Mutating a minibinder against 7,8-dihydroneopterin aldolase

The binder covers a patch of 7,8-dihydroneopterin aldolase from Cyanophyceae that combines a short, partly acidic helix, a proline-rich loop and aromatic side chains on neighbouring strands. Every structure and every effect on binding described here comes from computation rather than experiment.

Target sequence: MTSTTPDLDAIEISGIRCYGYTGYFPEEQVLGQWFEVDLTIWMDLSVTGSDDQLENTLNYADVVERVTNLLETSRFKTIEKLNAVVIEAVLAFDPVQKVHSRLVKVSPPIPRFEGSIAIAMTRTKGGPA

Starting binder, 65 residues: MLSPEERKERIAKLLRSKLELIKEESPPEEIEAEKEKIRAAYRKYYSKYISEEDLEEILDEFDED

Predicted complex (target, then binder):
């Protein structure tokens, strides 16, 4: 009866803070603003735990670099689109199986609003053959 | 739809974020050159929305705090 339900292990990367230019208004794309990304990345970590080899795990430094580059260079109109692109880029790393990304517009340029706006999205890697 | 004052506030918030970036990432000797890039962008993109006096006030705030 007992099948191995994947209790997938996770890598959590918090506090990716980048200055980016995604935004609906032209001045947002000219002046930019601060964004933050927190990632939860689900994958099987059992191989790395067994043999202590770096090449058998996700290189989280490469993930941070890829996400940082996306945040800094993208000029989408919506943070939903930016976050979707972030998720797709992280899902492209082997052996990533599922990603949660919380993308924050830290100080959005909304009059009389001193808070932040976040988009949280989760996607499991589809298994097309 | 934003009023002129609301649009001014939007641009001021973006300018303050840009100045925070400059403070964090620029050597002290480059800060005035970065401010001049902001003035050039002001003349091109958002002079309709804030006055030059308002721009300079925001830039001076950066130097104080």
């Amino acid at each position: 009866m007992t099948s191995t339900t994947p209790d997938l292990d996770a890598i959590e990367i918090s506090g990716i803070r980048c200055y980016g230019y995604t935004g609906y208004f032209p001045e947002e794309q000219v002046l930019g603003q601060w964004f933050e990304v927190d990632l939860t990345i689900w994958m099987d970590l059992s191989v790395t735990g067994s043999d202590d080899q770096l090449e058998n795990t996700l290189n989280y430094a490469d993930v941070v670099e890829r996400v940082t580059n996306l945040l800094e260079t993208s000029r989408f109109k919506t943070i939903e689109k930016l976050n979707a692109v972030v998720i797709e880029a992280v899902l492209a790393f082997d052996p990533v199986q599922k990603v949660h990304s919380r993308l924050v517009k830290v100080s959005p340029p909304i009059p009389r609003f001193e808070g932040s706006i976040a988009i949280a999205m989760t996607r499991t890697k589809g298994g097309p053959a | 739809m934003l009023s002129p004052e609301e649009r001014k506030e939007r641009i001021a918030k973006l300018l303050r974020s840009k100045l925070e970036l400059i403070k964090e990432e620029s050597p002290p000797e480059e800060i005035e050159a970065e401010k001049e890039k902001i003035r050039a962008a002001y003349r091109k993109y958002y002079s309709k929305y804030i006055s030059e006096e308002d721009l300079e006030e925001i830039l001076d705030e950066f130097d104080e705090d």

The binder's first helix runs across the patch, from Pro109 and Pro111 in the target's loop, past its Phe25, Glu27 and Leu31, to its strand residues Tyr19 and Trp34. The binder's second helix rests against target Val30 and Leu31. Each variant is built on and compared with the incumbent, the best design so far, and all mutations are in the binder.

1. R10M with L21W ranks far better and becomes the incumbent. In the first helix, Met10 keeps the arginine's packing on target Phe25 and Pro109 and lies against Glu27, whose salt bridge passes to binder Arg7. Trp21 meets target Tyr19 and Trp34 as the leucine did, but offers a broad ring. More nonpolar contact at either site could explain the gain.

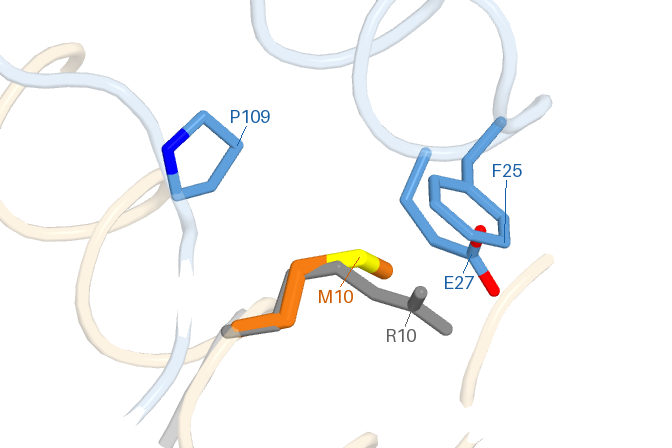
R10M beside target Phe25, Glu27 and Pro109, with the old side chain gray, the new one orange and target residues blue. In every panel, a dashed line is a polar contact in that particular model; a bond that most other predictions lack is treated as absent in the text.

2. L15F, E24S and E25V together rank worse. Phe15 covers target Leu31, as the leucine did, without finding new partners. Ser24 gives up a salt bridge to target Arg17, and Val25 loses the glutamate's faint touch on target Trp34. Binder Tyr45 also leaves target Val30, so the cost may be spread over several sites.

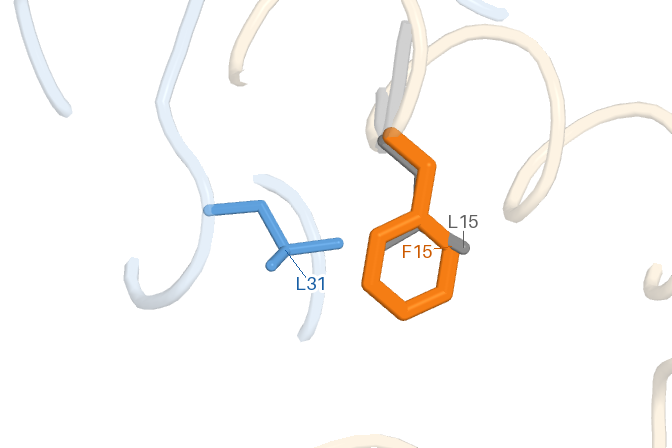
L15F next to target Leu31.

3. K13H with K18A ranks about level, and the incumbent stays. His13 trades the lysine's salt bridge to target Glu114 and hydrogen bonds to the Ile110 and Phe113 backbone for hydrogen bonds to Ser107. Ala18 keeps a backbone bond to target Tyr19 and touches Leu31, but loses the Tyr19 packing and a hydrogen bond to target Tyr21. Gains and losses may cancel.

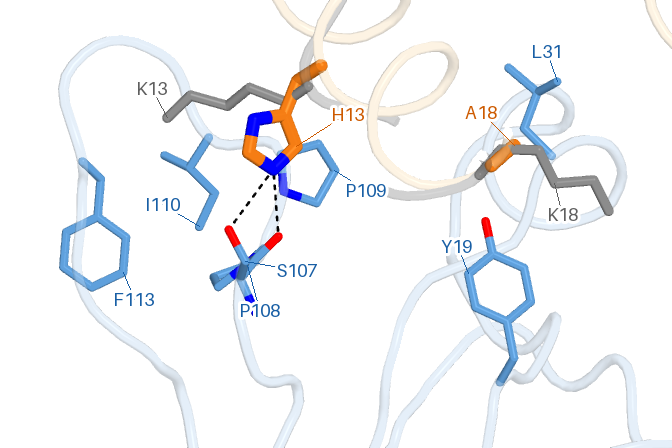
K13H and K18A with target Tyr19, Leu31, Ser107, Pro108, Pro109, Ile110 and Phe113.

4. The variant carrying M10L and E25K ranks worse. Leu10 still sits on target Phe25 and Pro109 but no longer reaches Glu27, perhaps because it is shorter and branched. Lys25 makes no lasting contact, whereas the glutamate grazed target Trp34.

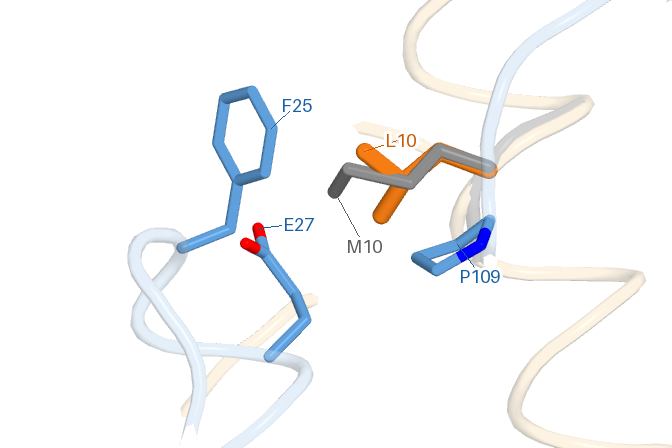
M10L among target Phe25, Glu27 and Pro109.

5. Combining K18M and E24L gives a far worse rank. Met18 lies on target Tyr19 and Leu31 but has no amino group to bond to target Tyr21. Leu24 gains packing on target Trp34 at the price of the Arg17 salt bridge. The added nonpolar contact apparently does not repay the polar losses.

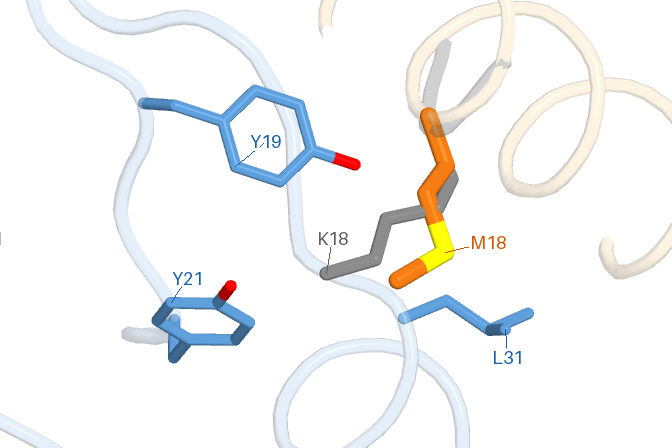
K18M with target Tyr19, Tyr21 and Leu31.

6. S17T with W21Y ranks better, and both mutations carry forward. Binder Tyr21 keeps an aromatic face against target Tyr19 and Trp34, while Thr17 only brushes those residues and Gln33. Elsewhere, binder Lys18 gains packing on target Leu31 and Tyr45 on Pro26, and Lys13 swaps its Glu114 salt bridge for a hydrogen bond to the Pro108 backbone. The helices may be seated a little differently, though the contacts single out no cause.

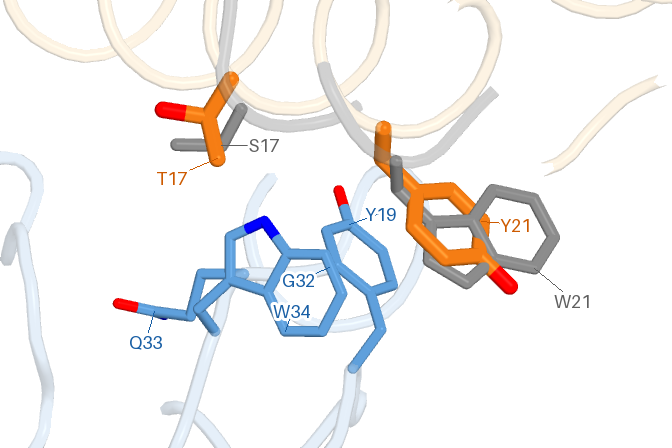
W21Y and S17T near target Tyr19, Gly32, Gln33 and Trp34.

7. R7E, M10H and E25Y rank better as a set, giving a new incumbent. Glu7 drops the arginine's contacts with target Phe25 and Glu27. His10 packs on target Phe25, Pro109 and Pro111 and hydrogen-bonds to Glu27 and the Pro109 backbone; a flat ring with polar nitrogens seems well suited to this mixed site. Tyr25 rests on target Trp34, binder Tyr49 gains a hydrogen bond to Glu27, and Lys13 recovers its Glu114 salt bridge. No one mutation can be credited.

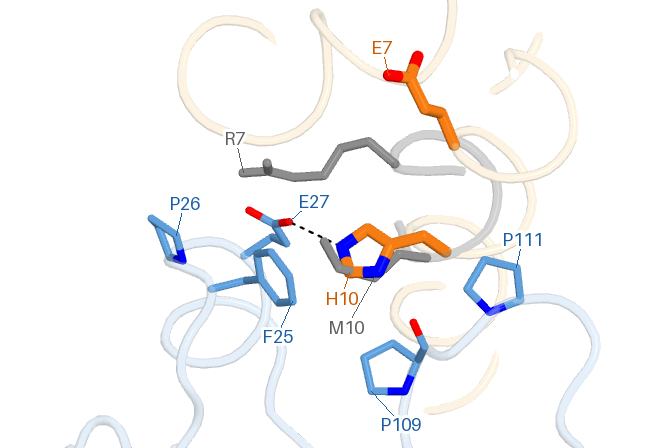
M10H and R7E with target Phe25, Pro26, Glu27, Pro109 and Pro111.

8. With E6K and I11V, the design ranks worse. Lys6 stays on target Pro111 but brings a positive charge close to Arg112. Val11, a carbon shorter than isoleucine, loses its hold on target Glu27, and binder His10 slips off Pro111. Repulsion and looser packing are both plausible causes.

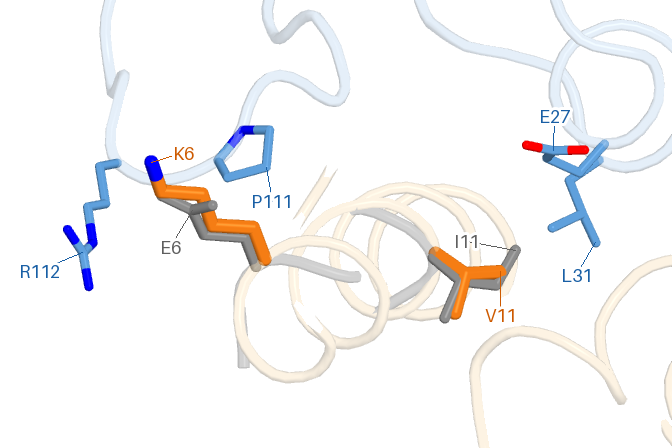
E6K and I11V with target Glu27, Leu31, Pro111 and Arg112.

9. H10M plus K18A ranks far worse. Met10 retains target Phe25 and Pro109 but loses Pro111 and the histidine's hydrogen bonds. Ala18 keeps only target Leu31, giving up Tyr19 and the bond to target Tyr21. K18A was tolerated alongside K13H, so the drop may owe more to position 10 or to the changed background.

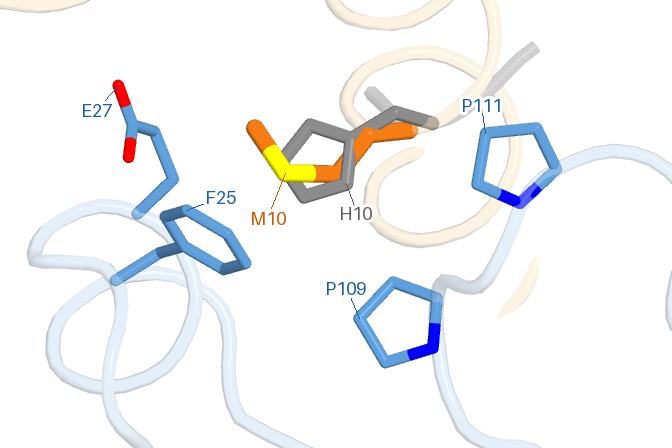
H10M with target Phe25, Glu27, Pro109 and Pro111.

10. Pairing H10M with Y21H also ranks far worse. Met10 sheds the same hydrogen bonds and Pro111 contact. His21 still meets target Tyr19 and Trp34, though with a smaller, more polar ring. The repeated fall suggests that His10 matters, but neither variant isolates it.

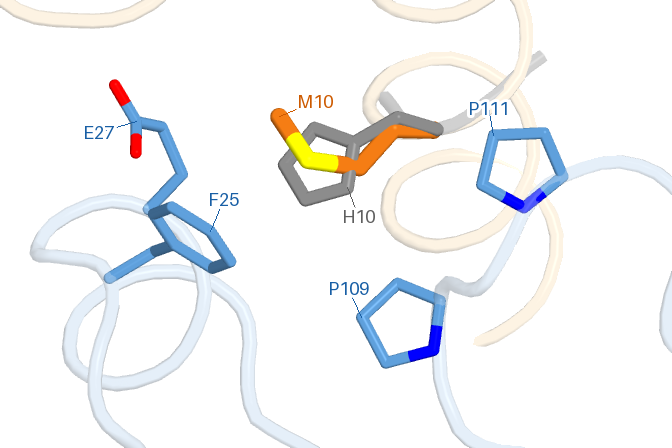
H10M set against target Phe25, Glu27, Pro109 and Pro111.

11. The combination of K18A, S26M and Y46M ranks far worse. Ala18 again loses target Tyr19 and Tyr21. Binder position 26, in a loop, stays clear of the target. In the second helix, Met46 keeps target Leu31 and adds Glu27, but binder Tyr49 loses its packing and hydrogen bond there, and His10 leaves Pro111. Several parts of the interface appear to loosen together.

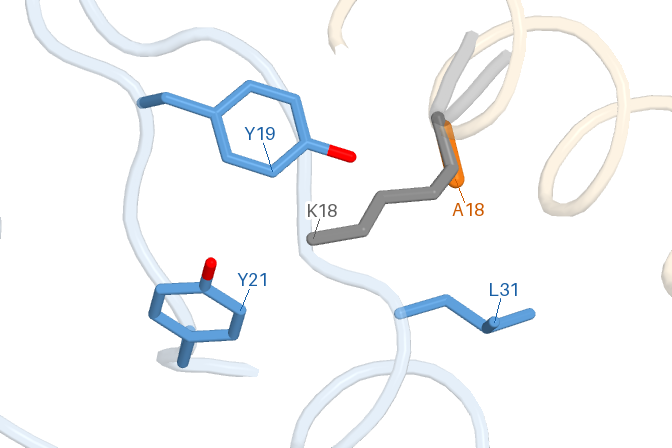
K18A near target Tyr19, Tyr21 and Leu31.

12. E34Q, Y46M and L59I leave the variant ranking worse. Binder positions 34 and 59, in the second and third helices, have no regular contact with the target before or after. Met46 again lies on target Glu27 and Leu31 while binder Tyr49 disengages from Glu27. This hints that Tyr46 helps position Tyr49, although effects within the binder remain possible.

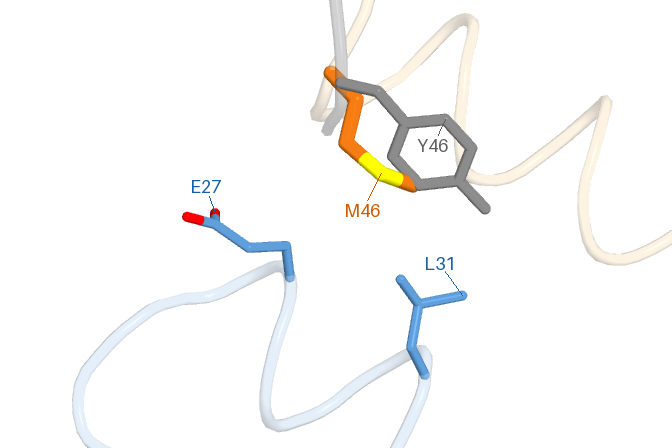
Y46M beside target Glu27 and Leu31.

13. E6M, L14K and Y21R rank far worse. The variant has no reliably predicted placement, so only its former contacts can be read. Glu6 lay on target Pro111, Leu14 nestled among Glu27, Glu28, Leu31 and Pro109, and binder Tyr21 faced Tyr19 and Trp34. Putting charges where leucine and tyrosine packed may be costly, even with target glutamates nearby.

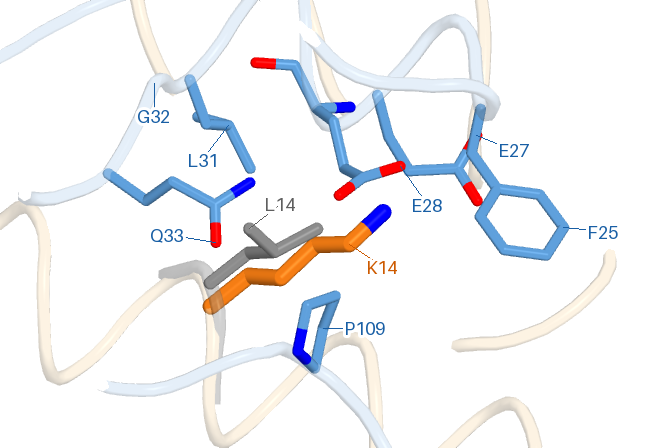
L14K, with the variant overlaid on the earlier design's pose, among target Phe25, Glu27, Glu28, Leu31, Gly32, Gln33 and Pro109.

14. A far worse rank follows I11V, K18Q and Y45H, and the binding position is again uncertain. In the incumbent, Ile11 touches target Glu27, Lys18 engages target Tyr19, Tyr21 and Leu31, and Tyr45 covers Pro26, Glu27 and Val30. Each replacement is smaller, which could thin the packing of both helices.

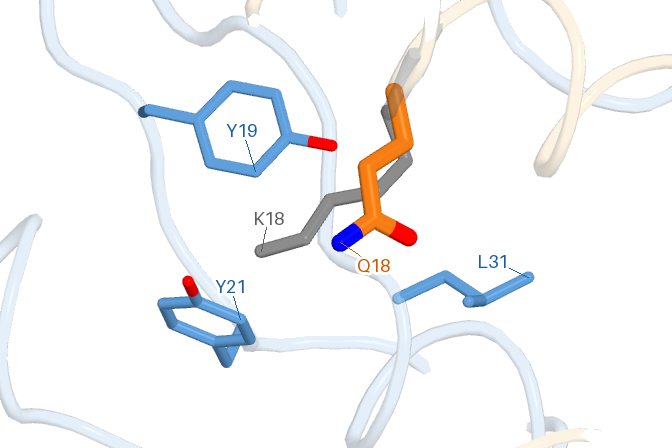
K18Q with target Tyr19, Tyr21 and Leu31.

15. E9A with Y21L ranks far worse and yields no trustworthy model of the complex. Alanine cannot make Glu9's hydrogen bond to the target Arg112 backbone, though it removes a like charge near Glu114. Leucine takes away the ring facing target Tyr19 and Trp34. The starting design docks with Leu21, so that residue is unlikely to be the whole explanation.

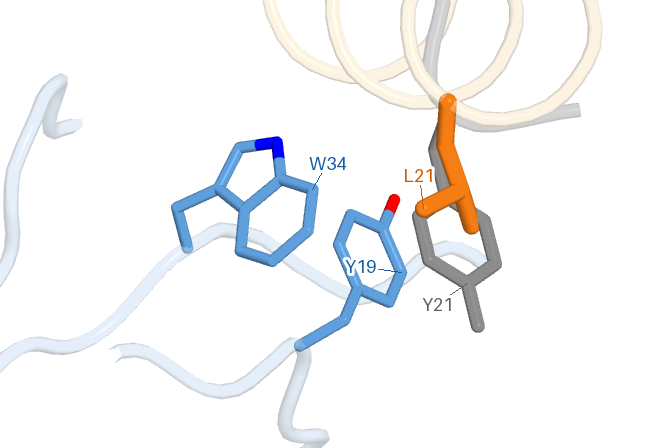
Y21L next to target Tyr19 and Trp34.

16. Together, H10M, K18A and Y46M rank far worse. Met10 lacks the hydrogen bonds to target Glu27 and Pro109, and Ala18 loses target Tyr19 and Tyr21. Met46 holds target Leu31, but binder Leu14 leaves it, and Tyr49 no longer bonds to Glu27. These losses largely repeat those of earlier variants with the same mutations.

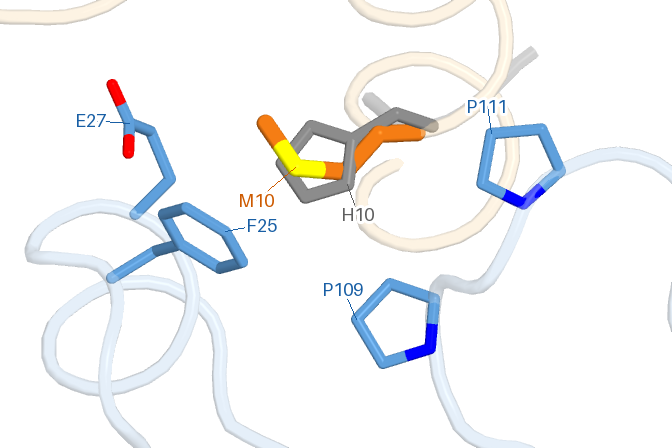
H10M alongside target Phe25, Glu27, Pro109 and Pro111.

17. L15D with Y21F ranks far worse, and its placement is unresolved. Asp15 puts a carboxylate where leucine covered target Leu31, whereas Phe21 removes only a hydroxyl from the ring facing target Tyr19 and Trp34. The aspartate is the likelier cause on chemical grounds, but the two are not separated.

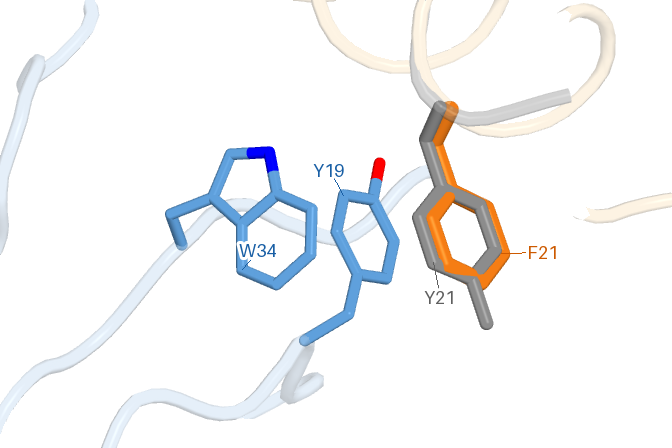
Y21F beside target Tyr19 and Trp34.

18. The variant with L2I, L15A and A41E ranks far worse, with no dependable docking. Leu2, in the binder's opening loop, lay on target Pro111, Leu15 covered Leu31, and Ala41 in the second helix skimmed Val30. Shrinking Leu15 or placing a charge beside Val30 may disrupt the nonpolar contact with the target's helix.

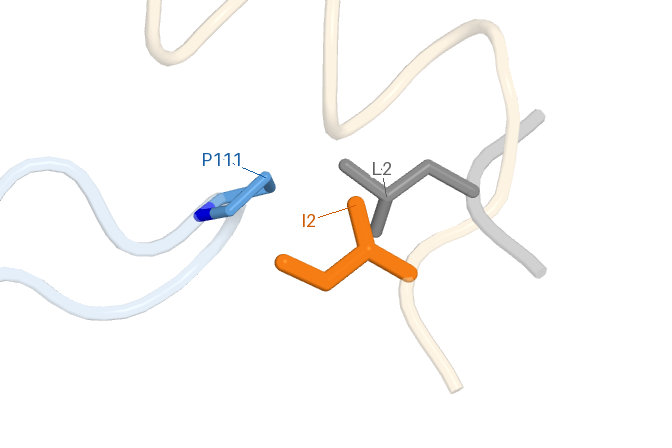
L2I near target Pro111, with the variant overlaid on the earlier design's pose.

The best design overall is variant 7, which differs from the start by R7E, R10H, S17T, L21Y and E25Y. It ranks far better than the starting binder, and its interface is predicted with confidence.

Final binder: MLSPEEEKEHIAKLLRTKLEYIKEYSPPEEIEAEKEKIRAAYRKYYSKYISEEDLEEILDEFDED

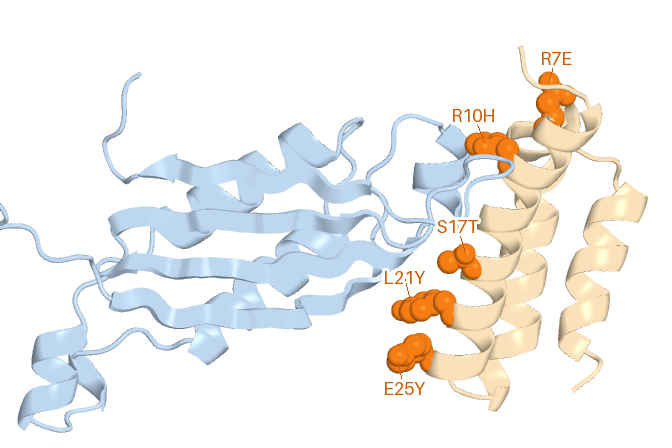
The whole final complex, with the target pale blue, the binder pale orange and side chains that differ from the start as orange spheres.

Because every variant combines mutations, preferences at single positions are inferences. The predictions favor a binder with a nonpolar centre, where Leu14 and Leu15 cover target Leu31 and Ile11 lies against Glu27. At position 10 they favor histidine, which packs between target Phe25 and the loop prolines while forming hydrogen bonds. Aromatic side chains at binder positions 21 and 25, tyrosines in the best design, suit the surface of target Tyr19 and Trp34. From the second helix, Tyr45, Tyr46 and Tyr49 cover the target's short helix and add a hydrogen bond to Glu27.

Long polar side chains complete the favored interface: binder Glu9 and Lys13 bond to the backbone of the target's loop, Lys13 pairs with Glu114, and Lys18 reaches target Tyr21, although one variant replaces both lysines without a net cost. The predictions argue against charges at binder positions 14 and 15, smaller side chains at 11 and 15, a positive charge near target Arg112, and giving up His10 or Tyr46 for methionine.